# Reshaping a nanobody's interface with UPF0225 protein Tbd_0687

The starting design is a 126-residue nanobody that sits against its target, the bacterial UPF0225 protein Tbd_0687, using all three of its binding loops (CDRs).

Target sequence: MKRPVEGCTCGSGRPYEACCGRYHAGEPPADAETLMRARYSAYVRGLEAYLRASWHAATRPPTLDLDSTPRPQWIGLTVVSHAPLDATHATVEFVARYKLNGRAFRLHETSRFERVNGNWLYVDGEIRE

Starting nanobody: EVQLVESGGGVVQPGGSLRLSCAASGFTYSSLFMYWYRQAAGIERELIASIFLNIYTYYVDSVKGRFTISRDNSENTMYLQMNSLRAEDTGLYYCARRVVRYRPDSGTLLGPFTYWGQGTLVTVSS

Computed backbone of the complex, before any changes:
Amino acid sequence: MKRPVEGCTCGSGRPYEACCGRYHAGEPPADAETLMRARYSAYVRGLEAYLRASWHAATRPPTLDLDSTPRPQWIGLTVVSHAPLDATHATVEFVARYKLNGRAFRLHETSRFERVNGNWLYVDGEIRE
Amino acid sequence: EVQLVESGGGVVQPGGSLRLSCAASGFTYSSLFMYWYRQAAGIERELIASIFLNIYTYYVDSVKGRFTISRDNSENTMYLQMNSLRAEDTGLYYCARRVVRYRPDSGTLLGPFTYWGQGTLVTVSS
């Protein structure tokens, strides 16, 4: 029995290879929302190098360990809004759901993005309650 | 105004435990990461642990398995539980945040700026 093809973890409904997999393979995202979805999928897949490369240099953390314990299980993403502010600045509001030690949690963030030398980068975010 | 205040340091015997706290006052909405550093006498500050929100943690090898970083989002407080303390853990412990600021007129990022607490002293001695 064949397993059904699962949609990309970002929630687009497309297969990973046709969605976030393109960006993980090197295709630059065209806008901030696309980058945000690719970064979410990178957290799901443990792609630390992608996260660091797509982080604005001024805000990139000195350390990040996606294998830390307890490990979160990312279970869903909902994009609430995408606000292009100008040609090089945008925000994306999202809710990401995850389990940690069997308990479910929500990360509600408005994330800020900046385009630097033609590439969209994640800057930081405000956590919403 | 954002301030960081460490507490919980003291004198403890080898093998003992301490719990450090870092209380942030003011608004910390743009900081996803918080950090613990330590500084032994005559040595540069060493990053020893970090926490991303309350999801991912990082530890240097010398403390991994003995120290636990955690964060209470409702009280804007970060903790470092230190178990099985050793003489080499003696030092001044700092919490830190890194922030950027935005120019309102252009959106240009300024920074990063690192905010430090005053430090809390941990002495491990027999």

Residues are numbered sequentially along each chain, not by an antibody scheme. In CDR1, binder Leu32 and Phe33 lie against target residues including Tyr122, Ile127 and Trp55. In CDR2, binder Ile55 and Tyr56 meet target Pro72 and Trp74, while CDR3 reaches target His56, Thr59, His89 and Arg112. All structures and binding effects here, however believable, are computed rather than measured.

## 1. Y56I and S106N

Would the nanobody bind better or worse after Y56I and S106N?

Result: Far worse, by prediction. Binder Tyr56 rests against target Tyr43, Leu66, Pro72 and Trp74 and hydrogen-bonds to Trp74, whereas binder Ser106 in CDR3 has no lasting contact. The mutant cannot be placed reliably on the target. Losing the tyrosine's ring and hydroxyl is the likelier cause, though the pair does not isolate it. The starting design remains the running best.

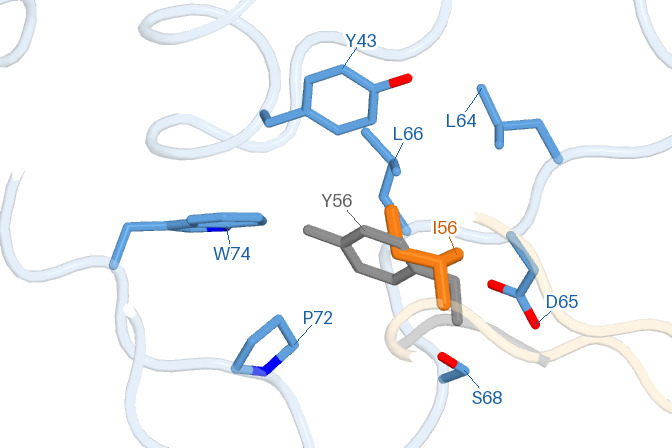
Y56I, with the old side chain in gray, the new one in orange, and target residues including Tyr43, Leu66 and Trp74 in blue. These views use one predicted model apiece and draw its polar contacts as dashes; a bond that most other predictions lack is treated as absent in the text.

## 2. Y56N and Y102N

Claim: the mutant with Y56N and Y102N is a better binder than the running best. Agree or disagree?

Result: Disagree; it is predicted to bind far worse. No dependable binding arrangement emerges. Asparagine can hydrogen-bond, but it is probably too small and polar to stand in for a ring, whether beside target Trp74 or where binder Tyr102 in CDR3 leans on target Arg112. Either replacement could contribute.

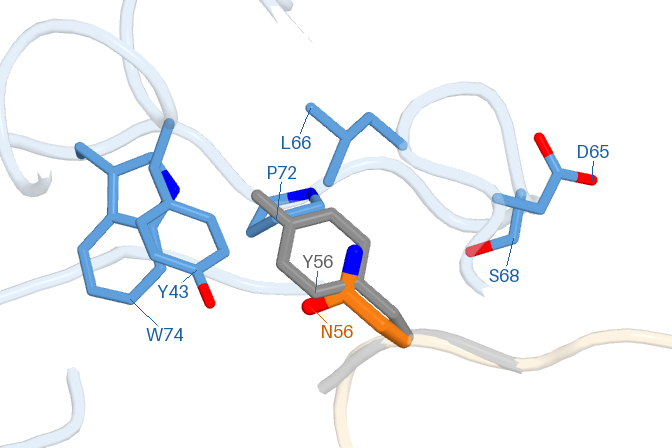
Y56N, with the mutant laid onto the earlier design's pose, beside target Tyr43, Pro72 and Trp74.

## 3. F52Y and Y102F

Is complex formation favoured or disfavoured by F52Y and Y102F?

Result: Disfavoured, in the model. At binder position 52 in CDR2, tyrosine keeps the contact with target Tyr43, adds a hydrogen bond to it and reaches Trp55. However, binder Phe102 only grazes target Arg112, and binder Ser50 loses its hydrogen bond to target Thr63. These losses may outweigh the gains.

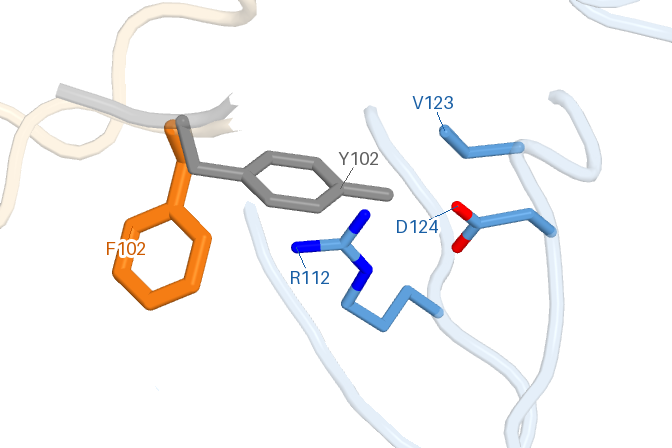
Y102F beside target Arg112, Val123 and Asp124.

## 4. I55L

What would you expect if I55L were applied to the binder?

Result: Expect weaker binding. Leucine touches the same target residues as isoleucine, Pro72, Trp74 and Tyr98, and binder Tyr29 even gains a hydrogen bond to target Asp124. The contacts do not explain the decline, although isoleucine's branching near the backbone may fit these rings more closely.

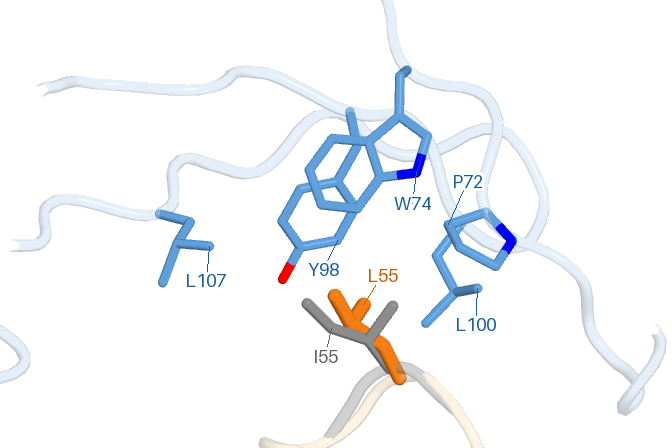
I55L beside target Pro72, Trp74 and Tyr98.

## 5. Y56F

Does the Y56F mutant outperform the running best at binding?

Result: No, it is predicted to underperform. Phenylalanine preserves the ring's contacts with target Tyr43, Leu66, Pro72 and Trp74, but the hydrogen bond to Trp74 disappears, and binder Ile55 loses touch with that tryptophan. Since only a hydroxyl is removed, that group appears to help seat this part of CDR2.

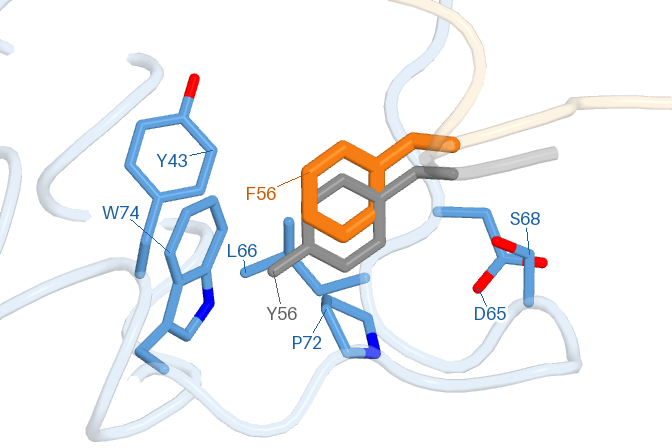
Y56F among target Tyr43, Leu66, Pro72 and Trp74.

## 6. Y56F and G107S

What is the verdict on Y56F with G107S: tighter, looser or the same binding?

Result: Looser, as computed. Binder Phe56 again lacks the hydrogen bond to target Trp74. In CDR3, the backbone hydrogen bond from binder Gly107 to target His89 gives way to simple contact by serine. Binder Ser50 and Leu109 also lose their links to target Thr63 and Val123, respectively. Y56F is unfavourable alone, so the serine's share is unclear.

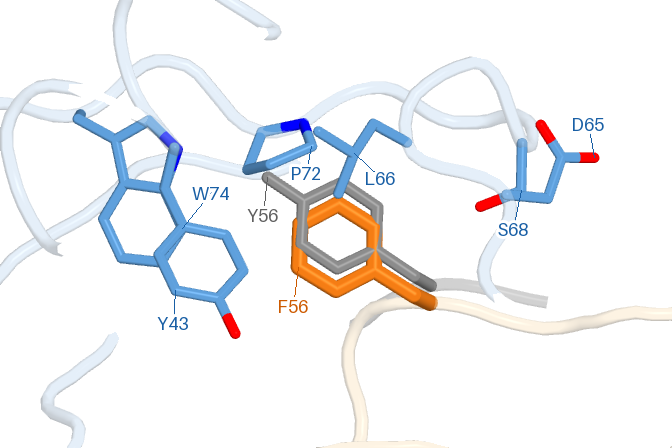
Y56F with target Tyr43, Ser68 and Trp74 nearby.

## 7. Y56T

Would the nanobody bind better or worse after Y56T?

Result: Far worse, the prediction says. With threonine in place of the tyrosine that spans target Tyr43, Leu66, Pro72 and Trp74, the binder has no well-defined position. Phenylalanine here retains one, which suggests that the aromatic ring matters in addition to the hydroxyl. Threonine's own hydroxyl is probably too close to the backbone to substitute.

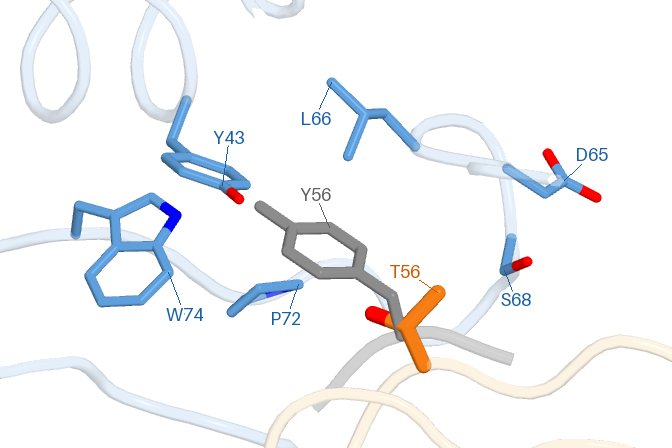
Y56T beside target Tyr43, Leu66, Pro72 and Trp74.

## 8. I55W and Y102Q

Claim: I55W with Y102Q improves on the running best. Agree or disagree?

Result: Disagree; modelled binding is far worse. The complex is too uncertain for new contacts to be read. Tryptophan may be too bulky for the space binder Ile55 fills against target Pro72, Trp74 and Tyr98, and glutamine removes the ring lying on target Arg112. Their effects cannot be separated.

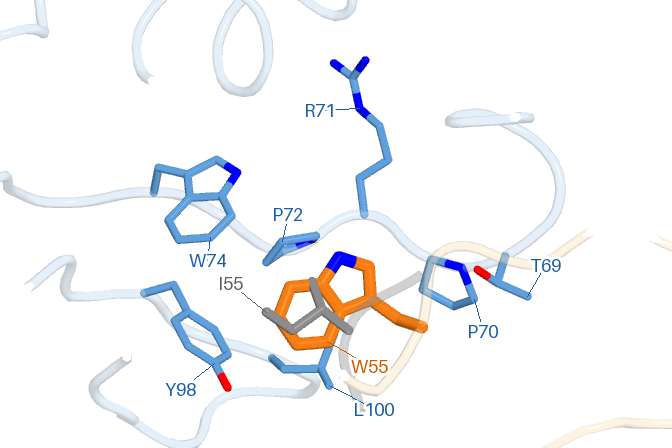
I55W beside target Pro72, Trp74, Tyr98 and Leu100.

## 9. L109P

Is complex formation favoured or disfavoured by L109P?

Result: It is predicted to be disfavoured. Binder Leu109 in CDR3 touches target His56 and Val123. Proline keeps both and adds Glu114, while binder Tyr102 gains a hydrogen bond to target Arg112. The contacts therefore do not account for the outcome; proline's constraint on the loop backbone is one possible cost.

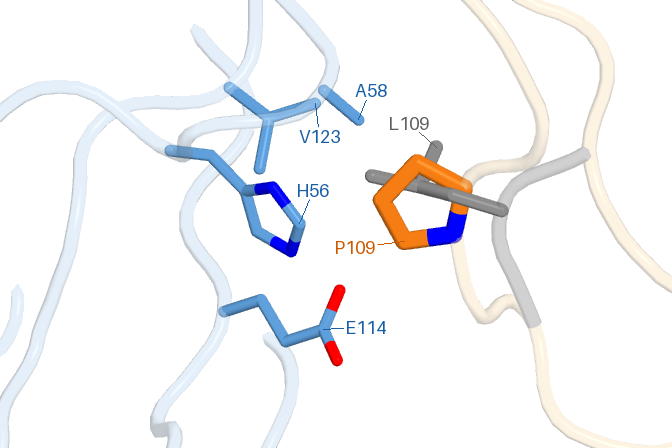
L109P beside target His56, Glu114 and Val123.

## 10. I55R

What would you expect from I55R against this target?

Result: Expect much weaker binding. The mutant finds no convincing fit. Binder Ile55 occupies a largely nonpolar patch formed by target Pro72, Trp74 and Tyr98, where a long, charged arginine is probably costly to bury. As even leucine falls short here, the site seems sensitive to shape as well as polarity.

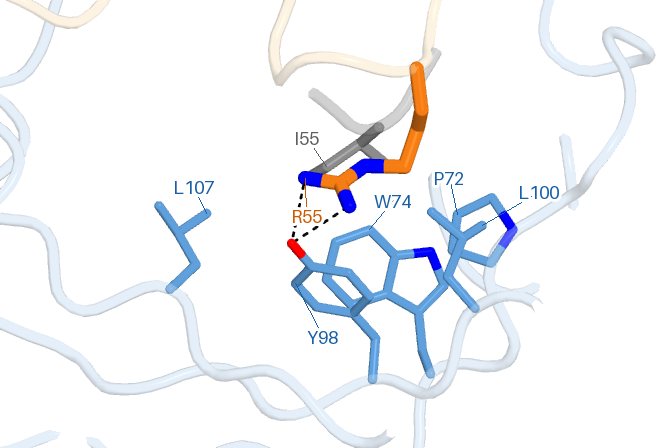
I55R beside target Pro72, Trp74, Tyr98 and Leu107.

## 11. Y102M and L109H

Does the mutant with Y102M and L109H outperform the running best?

Result: No, its computed binding is weaker. Binder Met102 stays on target Arg112 and also reaches His89. Binder His109 keeps the leucine's partners, target His56 and Val123, and adds a hydrogen bond to Glu114. These added contacts leave the decline unexplained, and neither replacement can be singled out.

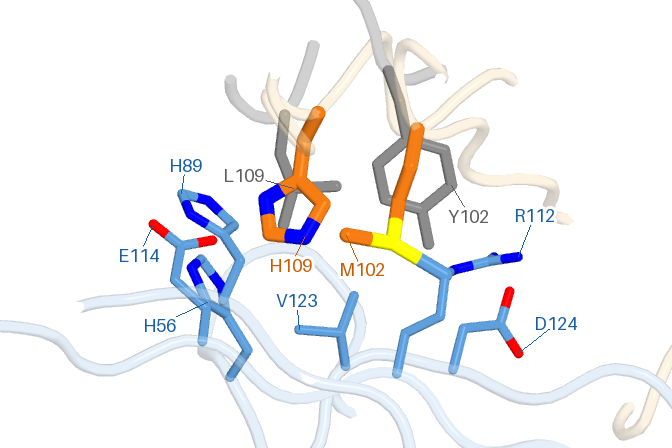
L109H and Y102M with target His56, His89, Arg112 and Glu114.

## 12. F33I and Y35V

What is the verdict on F33I with Y35V: tighter, looser or the same?

Result: About the same, by prediction. In CDR1, binder Ile33 keeps target Pro61 but gives up Trp55 and Leu64, and binder Val35 loses the tyrosine's contact with target Pro62. Neighbours may compensate, as binder Phe52 now reaches target Trp55 and the binder's framework Leu47 meets target Thr63. The starting design is still the running best.

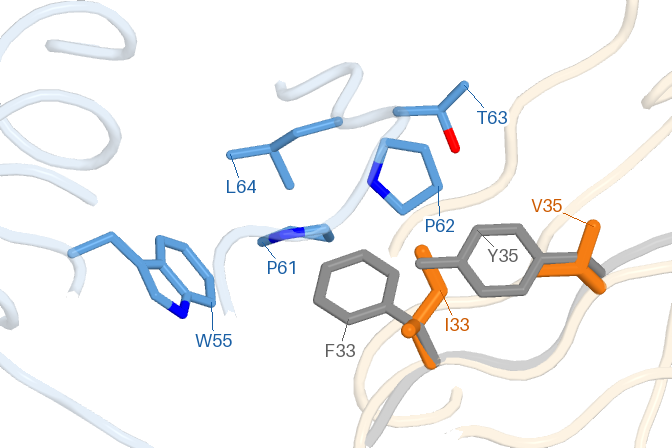
F33I and Y35V beside target Trp55, Pro61, Pro62 and Leu64.

## 13. Y58H and P104E

Would the nanobody bind better or worse after Y58H and P104E?

Result: Better, in the model, and both replacements carry forward. Binder His58 in CDR2 touches target Thr63 as the tyrosine does, and position 104 in CDR3 has no lasting contact as either proline or glutamate. Elsewhere, binder Ser30, Phe52 and Val100 gain contacts with target Ile127, Leu64 and Asp124, respectively, while binder Phe33 loses target Leu64 and binder Leu109 loses target Val123. The benefit may come from the loops resettling, but it cannot be assigned to either replacement.

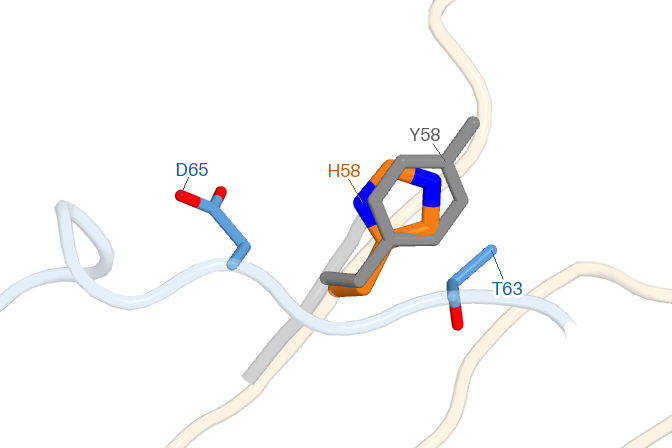
Y58H beside target Thr63 and Asp65.

## 14. L32H and Y56L

Claim: L32H with Y56L gives a better binder than the running best. Agree or disagree?

Result: Disagree; it is expected to bind far worse. No trustworthy placement is found. Histidine brings polarity where binder Leu32 meets target Tyr122, Gly125 and Ile127, and leucine at binder position 56 offers target Trp74 neither ring nor hydroxyl. The outcome matches the other mutants lacking that ring, though L32H may contribute.

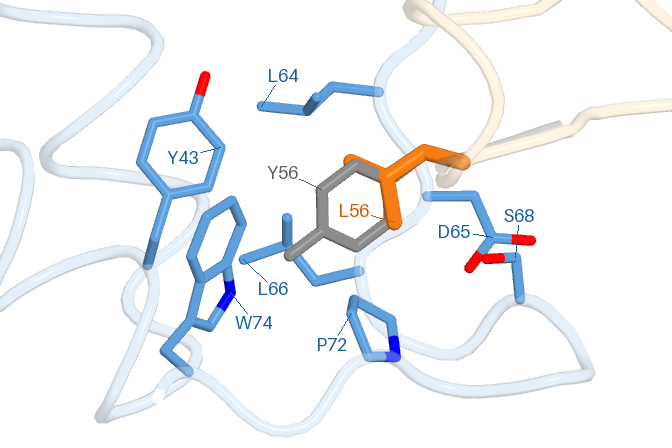
Y56L among target Tyr43, Leu66, Pro72 and Trp74.

## 15. Y29R

Is complex formation favoured or disfavoured by Y29R?

Result: Favoured, as computed, so Y29R joins the running best. Binder Tyr29 in CDR1 lies against target Glu126, whereas the arginine makes no persistent contact in this mutant. Direct contacts thus do not explain the gain. Longer-range attraction between its positive charge and the target's acidic Asp124 and Glu126 is a plausible reason.

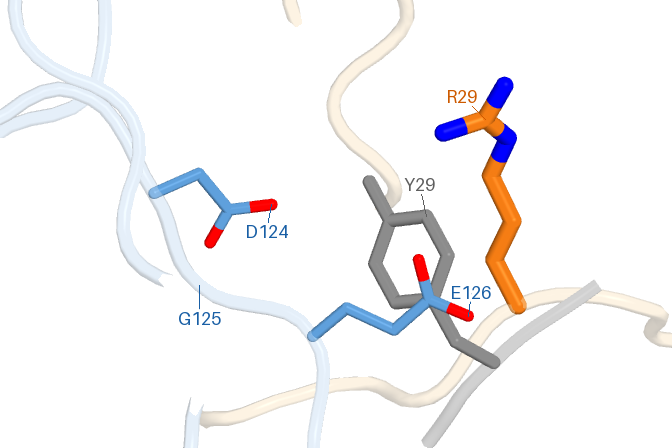
Y29R near target Asp124, Gly125 and Glu126.

## 16. L32S and F33H

What would you expect if L32S and F33H were applied together?

Result: Expect weaker binding. Binder Leu32 covers target Tyr122, Asp124, Gly125 and Ile127, but serine merely brushes Ile127, and binder Ser30 and Leu53 lose that residue too. Binder His33 keeps the phenylalanine's contacts with target Trp55 and Pro61. Lost packing around target Ile127 looks the likelier cause, although L32S is not tested alone.

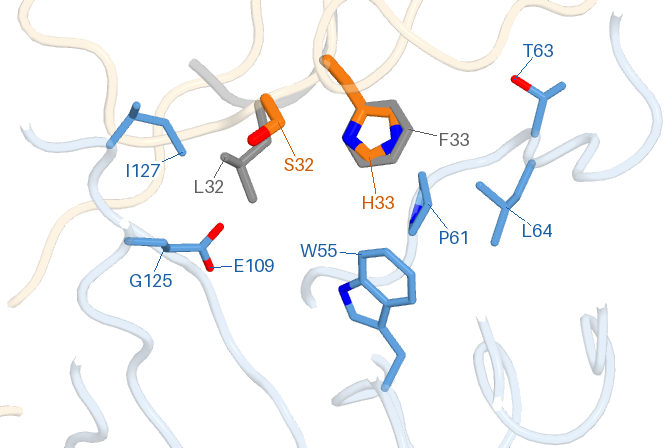
F33H and L32S with target Trp55, Pro61, Gly125 and Ile127.

## 17. H58Y and P112V

Does the mutant with H58Y and P112V outperform the running best?

Result: Yes, it is predicted to bind better, and both replacements are kept. Binder position 58 returns to tyrosine, touching target Thr63 and Asp65 just as histidine does. In CDR3, binder Val112 meets target Thr59, where the proline meets Ala58. A larger ring or a less constrained loop could help, but the pair leaves the credit undecided. In this design, binder Arg29 forms a salt bridge with target Glu126.

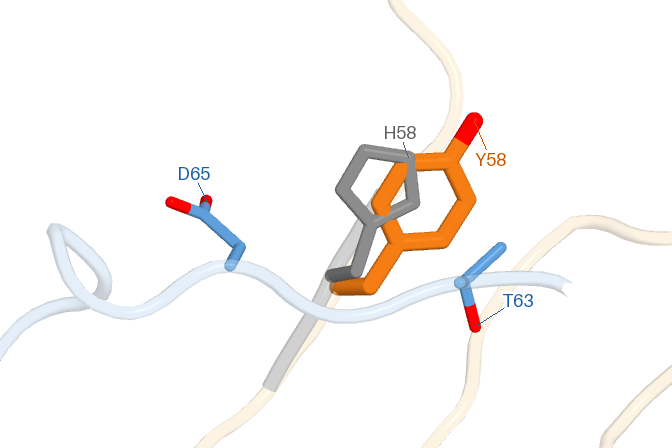
H58Y beside target Thr63 and Asp65.

## 18. R29Y and Y56F

What is the verdict on R29Y with Y56F: tighter, looser or the same?

Result: Much looser, by prediction. Binder Tyr29 makes no stable contact in place of the salt bridge to target Glu126. Binder Phe56 remains packed but loses the hydrogen bond to target Trp74, and binder Ser50 loses its bond to target Thr63. The earlier single replacements at positions 29 and 56 suggest that both changes contribute.

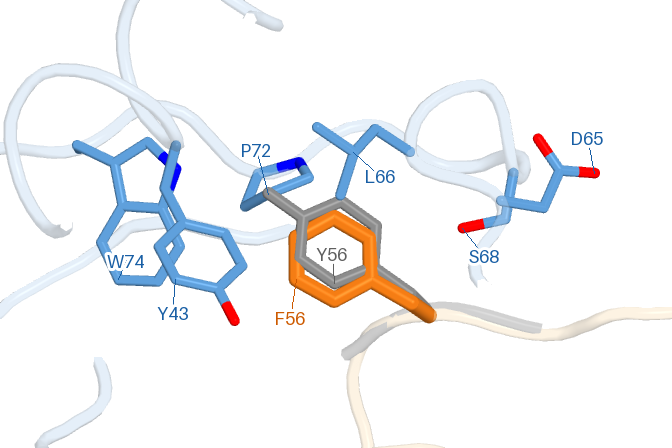
Y56F beside target Tyr43, Leu66, Pro72 and Trp74.

## What does this target want from a binder?

The overall best is mutant 17, which differs from the start by Y29R, P104E and P112V. It is predicted to bind far better than the starting design, and its interface is modelled with confidence.

Final sequence: EVQLVESGGGVVQPGGSLRLSCAASGFTRSSLFMYWYRQAAGIERELIASIFLNIYTYYVDSVKGRFTISRDNSENTMYLQMNSLRAEDTGLYYCARRVVRYREDSGTLLGVFTYWGQGTLVTVSS

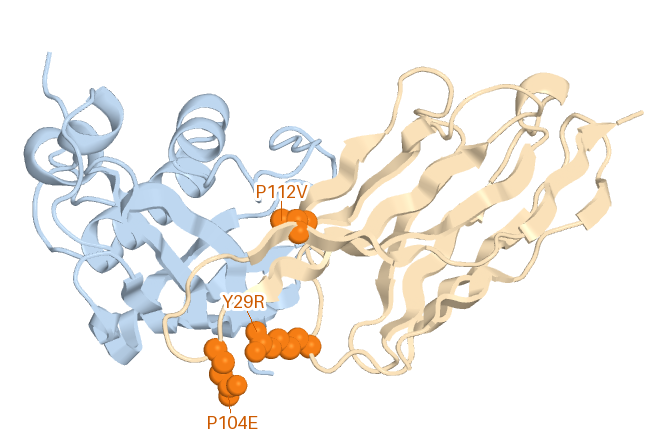
The final complex, with the target in pale blue, the binder in pale orange and the side chains that differ from the start as orange spheres.

The predictions favour, above all, keeping binder Ile55 and Tyr56 against the target surface around Pro72 and Trp74. Position 55 does best with isoleucine's compact, nonpolar branching. Position 56 appears to need both an aromatic ring for packing and a hydroxyl for hydrogen bonding.

Around that core, they favour a positive arginine at binder position 29 near target Glu126, and leucine at 109 against target His56. Evidence from paired replacements, which is less certain, supports nonpolar binder Leu32 on target Ile127 and binder Tyr102 on target Arg112. Binder Tyr58, Glu104 and Val112 belong to the best combination without individual proof, while positions 33 and 35 together tolerate smaller nonpolar side chains.

The predictions argue against nonaromatic residues at binder position 56, arginine and probably extra bulk at 55, and proline at 109. They also caution against judging a replacement by its new contacts, since several mutants gain a hydrogen bond and are still expected to bind worse.